Mutating a minibinder against a PadR family regulator

The starting design is a helical minibinder of 85 residues, modelled against a PadR family transcriptional regulator from Flavobacteriaceae. The target sequence may cover just one domain of that protein.

Target: MQTKKEFLSGTLTTIILSLLKEQGKMYGYEICQLTKKRTNNEIVLTMGAIYPALHKLEKKGYICSSKAEFNGRMRKYYSLNPESSPEIKDQIESLLHFSNHLISILQPAINPNK

Starting design: SDNANYSEEEVEEIYDLAAFMAPFLYGMGKTDEEIAREIAQMMKEQGVLSKKMIDRAMKKAKEEGDKGLYDVLQIVKELRKEYLQ

The predicted pose of the binder on its target:
């Protein structure tokens, strides 16, 4: 029910920030596609998951959106707000640090005697 | 004025979500009708699938120059009749 969404909601904004830092700018569906590709189809983001995260990041001033025309239609792409660069770096580094701690706790439980 | 059923904030939230959904679904290869059905379902789940909200979102699409979203929202307006039973 809520376990998968609850797990991802805590990390999704940082995933978005990391991909935008790497790629420069991305359309919303491209963020979902790259996440899926990078995780061997293990993390599949839906519109329902990614839209609130993008909205939250934009309200916080961490990302900006702009419109571009593609095949006669307007598309919205996202990029990092350079004025929030220190906060973004801190958020990415904090999650990475926390993830390393989780690995230290979890890995002994997963890797018993072979 | 405050006599409107929907505040500007409510309209903006629905418009922004529709403006996100349309290009997202278009990038996935969906047709305008398929996109409109997804938007109609979203609006129904939010309790705002009404002619008034659709017209407000269409006005915003026109002001923003998003003809593609405007056209999709016209289809949503026609589809609304199916949701009325």

Every structure here is computed, and each change in binding reflects how a structure prediction model rates the interface, with nothing measured.

The binder lays its first helix across a largely nonpolar patch on the target's helices. Binder Phe20 sits against target Met47, Ile50, Tyr51 and Leu54, and binder Phe24 against target Gly28, Tyr29, Cys32 and Met47. Around them, the binder's Leu17 meets target Tyr51, while its Met21 and Leu25 lean on target Met47.

The binder also reaches the target's strands. Its Pro23, Tyr26 and Asp66 touch target Arg75, Arg73 and Met74, respectively, and its Asp32 and Glu64 form salt bridges with target Arg73 and Lys67. All mutations below are in the binder, and each mutant is built on the best design so far and compared with it.

1. Phe20Trp/Phe24Val enlarges the ring that lies against target Met47, Ile50, Tyr51 and Leu54, and removes the one against Gly28, Tyr29, Cys32 and Met47. The mutant is far inferior by the score. The model cannot place it reliably, so there are no new contacts to read. Tryptophan may crowd one site while valine leaves the other underfilled, though either could be enough.

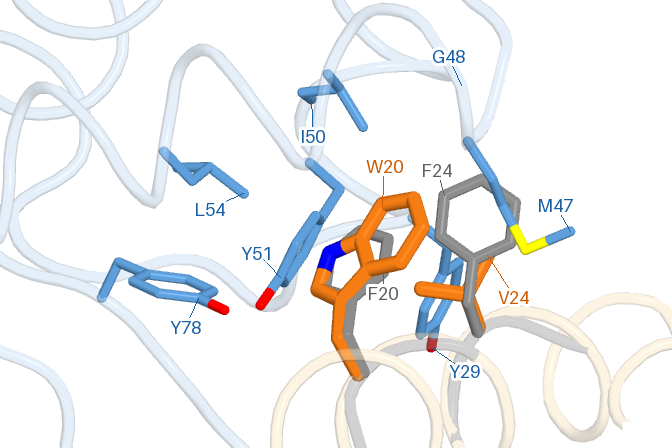
Phe20Trp/Phe24Val laid onto the earlier pose near target Tyr29, Met47, Ile50, Tyr51 and Leu54, with old side chains gray, new ones orange and target residues blue. Only one of the repeated predictions is pictured each time, with dashes for its possible hydrogen bonds; the discussion ignores those that don't recur across predictions.

2. Phe20Met/Tyr26Leu replaces two aromatic residues, one on the nonpolar patch and one beside target Arg73. The pair is expected to hurt badly, and its docking is uncertain. Both replacements are hydrophobic, but neither offers a broad, rigid face, which may matter against the patch or along an arginine.

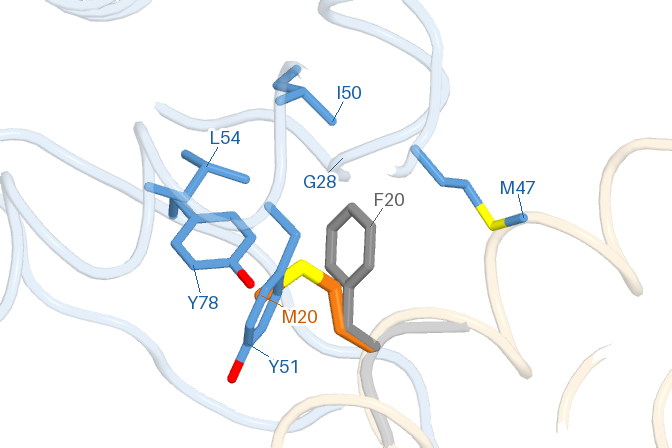
Phe20Met laid onto the earlier pose, among target Met47, Ile50, Tyr51 and Leu54.

3. Asp16Glu/Lys51Glu lengthens an acid that grazes target Tyr51 and reverses a charge in the binder's third helix, which has no lasting target contact there. By the model, this mutant is much less likely to bind. No dependable pose emerges, and the sparse original contacts do not explain so large a drop.

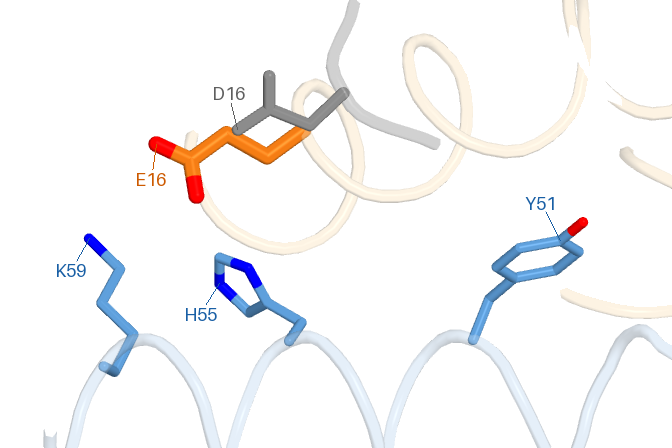
Asp16Glu with target Tyr51, His55 and Lys59.

4. Pro23Ala/Phe24Tyr changes the proline touching target Arg75 and adds a hydroxyl to the ring beside Gly28, Tyr29, Cys32 and Met47. The result is inferior by the score, with no trustworthy placement. A hydroxyl is costly to bury without a partner, which could be the trouble at position 24, but the proline's loss may contribute.

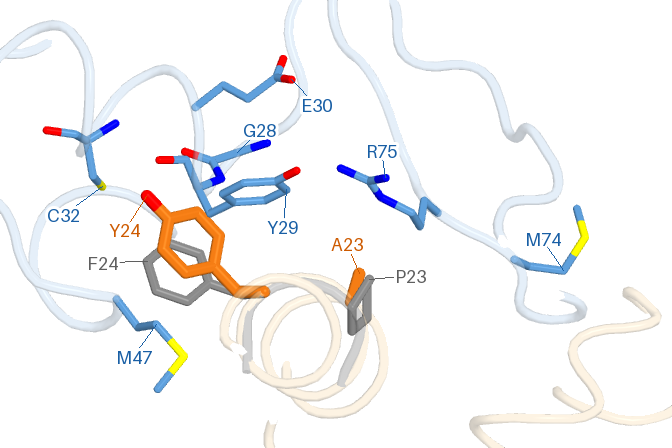
Pro23Ala/Phe24Tyr laid onto the earlier pose, near target Tyr29, Cys32, Met47 and Arg75.

5. Tyr15His/Asp66His puts histidine in place of a tyrosine that brushes target Lys67 and a loop aspartate resting on target Met74. These mutations are expected to hurt a great deal, and the model settles on no clear arrangement. The aspartate's short, charged side chain may suit its loop and the basic strands nearby, but its role is not isolated.

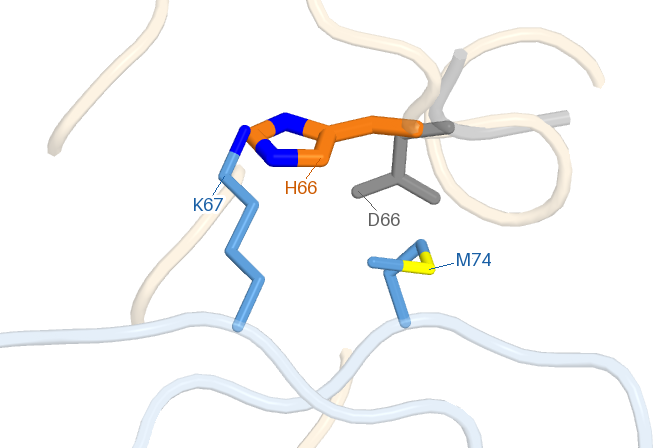
Asp66His laid onto the earlier pose, beside target Lys67 and Met74.

6. Phe20Met/Asp66Glu alters the ring on the nonpolar patch together with the aspartate at target Met74, keeping the latter's charge. The mutant is far less likely to bind, by the model, and again lacks a reliable pose. Methionine at position 20 is shared with mutant 2, which makes it a suspect, although lengthening the loop acid could also do harm.

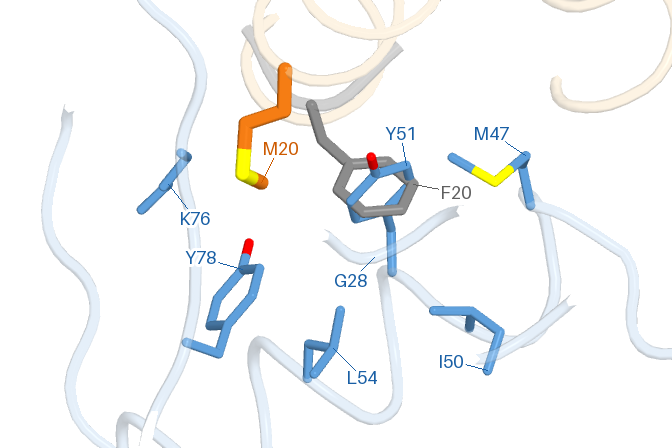
Phe20Met with target Met47, Ile50, Tyr51, Leu54 and Tyr78.

7. Tyr15Trp/Glu38Pro changes two residues at the fringe, in faint contact with target Lys67 and Met47, respectively. By the score it is greatly inferior, and where it sits is unclear. Proline lacks the backbone hydrogen that a helix uses for hydrogen bonding, so it may distort the binder's second helix. The bulkier tryptophan cannot be ruled out.

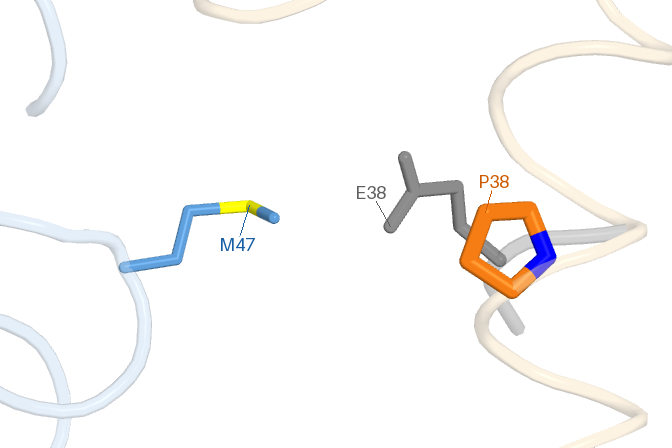
Glu38Pro laid onto the earlier pose, near target Met47.

8. Leu17Met/Phe20Ile swaps two residues that both touch target Tyr51, with Phe20 also reaching Met47, Ile50 and Leu54. The combination is expected to hurt severely and gives no credible docking. Isoleucine is shorter than phenylalanine and branches near the backbone, so it probably covers the patch less well. Greasiness alone does not seem sufficient at this pair of positions.

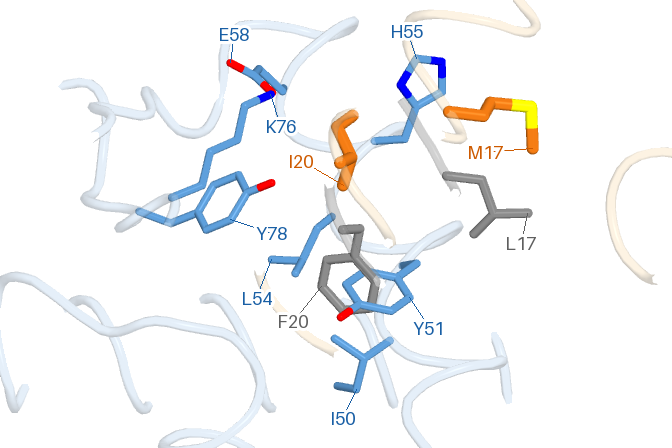
Leu17Met/Phe20Ile beside target Ile50, Tyr51 and Leu54.

9. Asp16Ser/Tyr26Phe removes a charge near target Tyr51 and a hydroxyl from the ring against target Arg73. The model makes this mutant less likely to bind and leaves its position in doubt. Keeping a ring at position 26 is not enough here, perhaps because the hydroxyl suits those polar surroundings, or because Asp16 matters more than its light contact suggests.

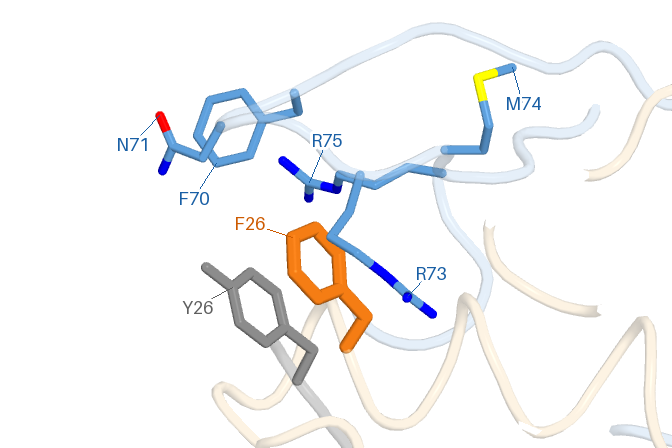
Tyr26Phe with target Phe70, Asn71, Arg73 and Arg75.

10. Met21Tyr/Leu25Ile changes two side chains that lean on target Met47. It proves inferior by the score, without a well-defined pose. A stiff ring and a differently branched chain may fit around that methionine less comfortably than the originals.

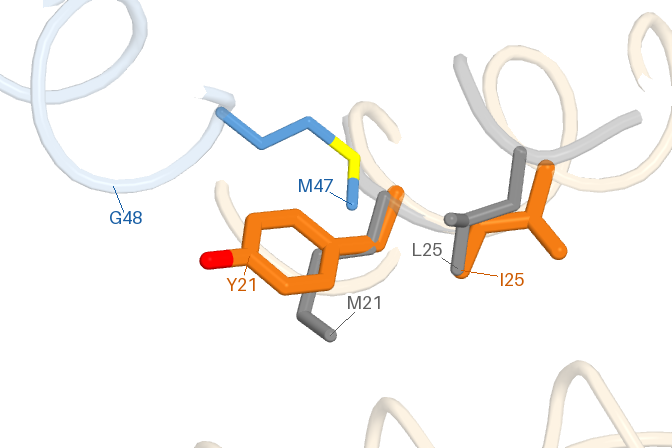
Met21Tyr/Leu25Ile next to target Met47 and Gly48.

11. Tyr15Phe/Ala19Glu takes the hydroxyl off the tyrosine that brushes target Lys67 and places an acid one helical turn along, where alanine has no regular contact. The pair is expected to help greatly. Glu19 lies against Lys67 and forms a salt bridge with it, while Phe15 makes no consistent contact. Giving the lysine another oppositely charged partner is the likeliest reason, though the two mutations are not tested apart. Both carry forward in the new best design so far.

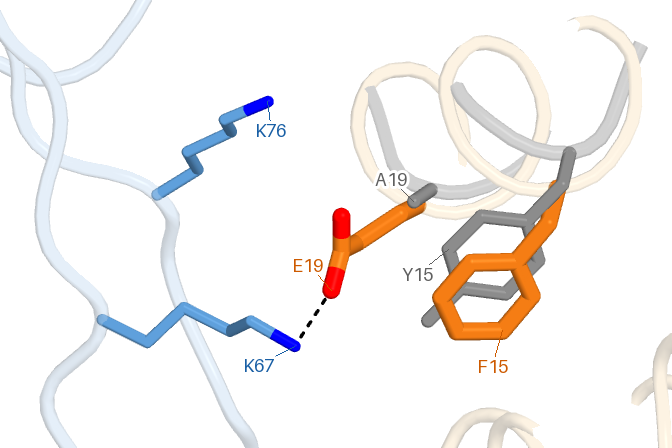
Tyr15Phe/Ala19Glu with target Lys67 and Lys76.

12. Asp16Lys/Glu64Asp reverses the charge near target Tyr51 and shortens the acid that pairs with target Lys67. This mutant is much less likely to bind, by the model, which cannot dock it with any certainty. Aspartate may fall short of the salt bridge, and an added lysine may be unwelcome on a target with basic residues close by.

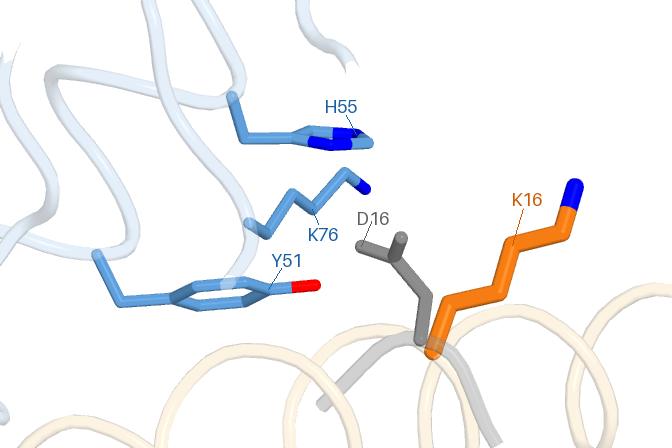
Asp16Lys laid onto the earlier pose, near target Tyr51, His55 and Lys76.

13. Gln46Lys/Tyr83Phe alters the binder's second and fourth helices, at positions with no persistent target contact. The mutant is superior by the score. Neither new residue engages the target, so the contacts do not explain the gain, and an effect on the binder's own fold is only a guess. Both mutations join the best design so far.

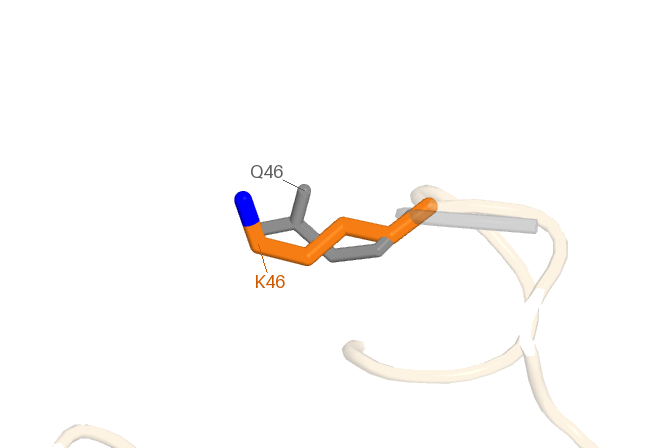
Gln46Lys, with no target residue close enough to be drawn.

14. Glu13Lys/Met21Trp reverses a charge that makes no stable target contact and enlarges the methionine against target Met47. It is expected to hurt considerably, and no convincing pose results. As with tyrosine in mutant 10, a large ring at position 21 may crowd Met47, but each time another mutation comes along.

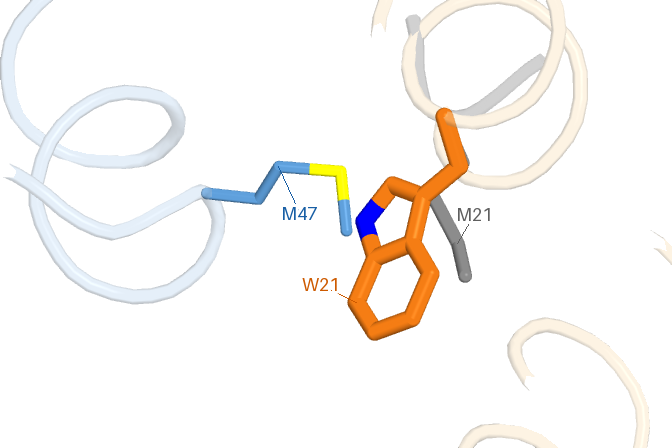
Glu13Lys is not shown in this view of Met21Trp beside target Met47.

15. Pro23Asp/Ile35Gln puts an acid in place of the proline on target Arg75, and an amide in place of a second-helix isoleucine with no regular target contact. By the model, the mutant is more likely to bind. Asp23 forms a salt bridge with Arg75 and touches target Tyr27, while Gln35 hydrogen-bonds to target Arg73. Binder Tyr26 gains contact with target Phe70 and a hydrogen bond to Asn71, and binder Asp66 now meets Arg73. In exchange, binder Phe20 loses a contact with target Tyr78, and the backbone of binder Gly27 loses a hydrogen bond to target Tyr29. Polar partners for the two arginines plausibly account for the gain, and both mutations are kept.

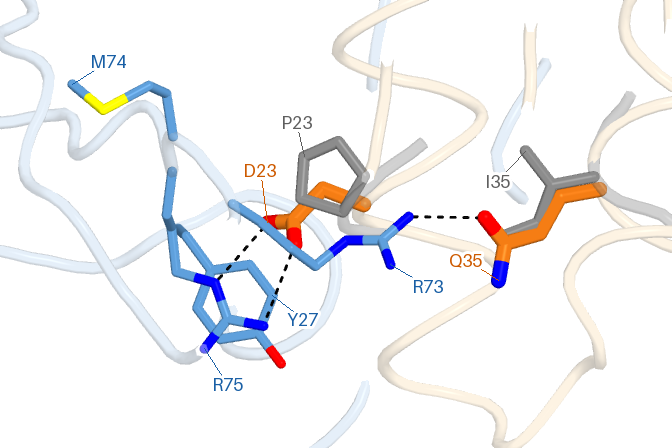
Pro23Asp/Ile35Gln with target Tyr27, Arg73, Met74 and Arg75.

16. Asp16Thr/Phe20Tyr neutralizes the acid grazing target Tyr51 and adds a hydroxyl to the ring that now touches target Gly28, Met47, Ile50, Tyr51 and Leu54. The mutant is inferior by the score and is set aside. Thr16 still only skims Tyr51. Tyr20 keeps contact with Met47 and Tyr51 and hydrogen-bonds to their backbones, but loses Gly28, Ile50 and Leu54. Binder Tyr26 picks up target Arg75 while losing Phe70 and Asn71, and binder Asp23 loses target Tyr27. The new hydrogen bonds seem a poor trade for nonpolar coverage, although the missing charge at position 16 may also count.

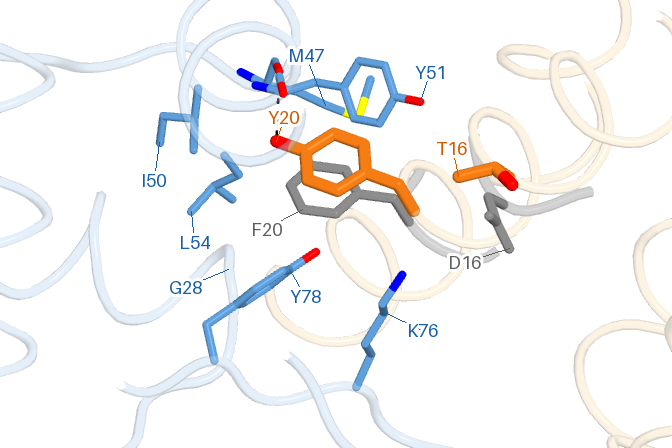
Asp16Thr/Phe20Tyr near target Gly28, Met47, Ile50, Tyr51 and Leu54.

The best design overall is mutant 15, which carries Tyr15Phe/Ala19Glu/Pro23Asp/Ile35Gln/Gln46Lys/Tyr83Phe. It is far superior to the start by the score, and the model is confident of its interface.

Final design: SDNANYSEEEVEEIFDLAEFMADFLYGMGKTDEEQAREIAQMMKEKGVLSKKMIDRAMKKAKEEGDKGLYDVLQIVKELRKEFLQ

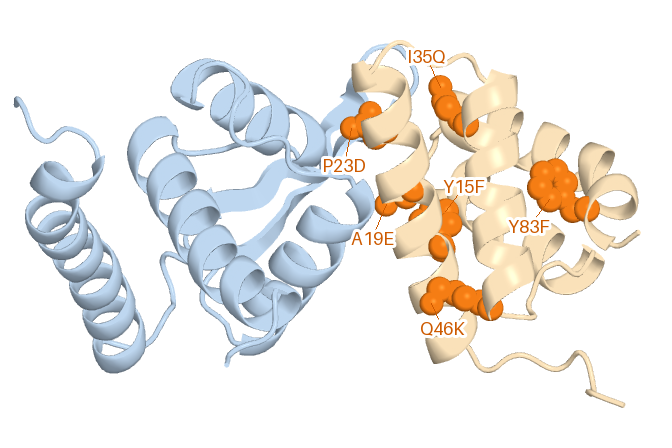
The final complex, with the target pale blue, the binder pale orange and the side chains that differ from the start as orange spheres.

For this target, the predictions favor a nonpolar center on the binder's first helix. Phenylalanines at positions 20 and 24 cover the patch around target Met47, supported by Leu17 on target Tyr51, Met21 and Leu25 on Met47, and Met28 on target Tyr29.

Toward the target's strands, they favor acidic and polar side chains: Glu19 and Glu64 for target Lys67, Asp23 for Arg75, and Gln35 for Arg73. Binder Tyr26 offers a ring to target Phe70 and Arg73 and a hydrogen bond to Asn71. Binder Asp66 hydrogen-bonds to the backbone of target Met74, while the backbones of binder Lys67 and Gly68 bond to that of target Gly72.

The predictions argue against resizing either central phenylalanine or giving it a hydroxyl, against large rings at position 21, and against a proline in the second helix. Every mutant that replaces binder Asp16, Tyr26, Glu64 or Asp66 also fares worse. Because the mutations all come in pairs, these cautions are inferences, firmest at positions 16 and 20, where several different replacements point the same way. The approach the model favors is to preserve the nonpolar center and give the target's neighboring lysine and arginines complementary partners.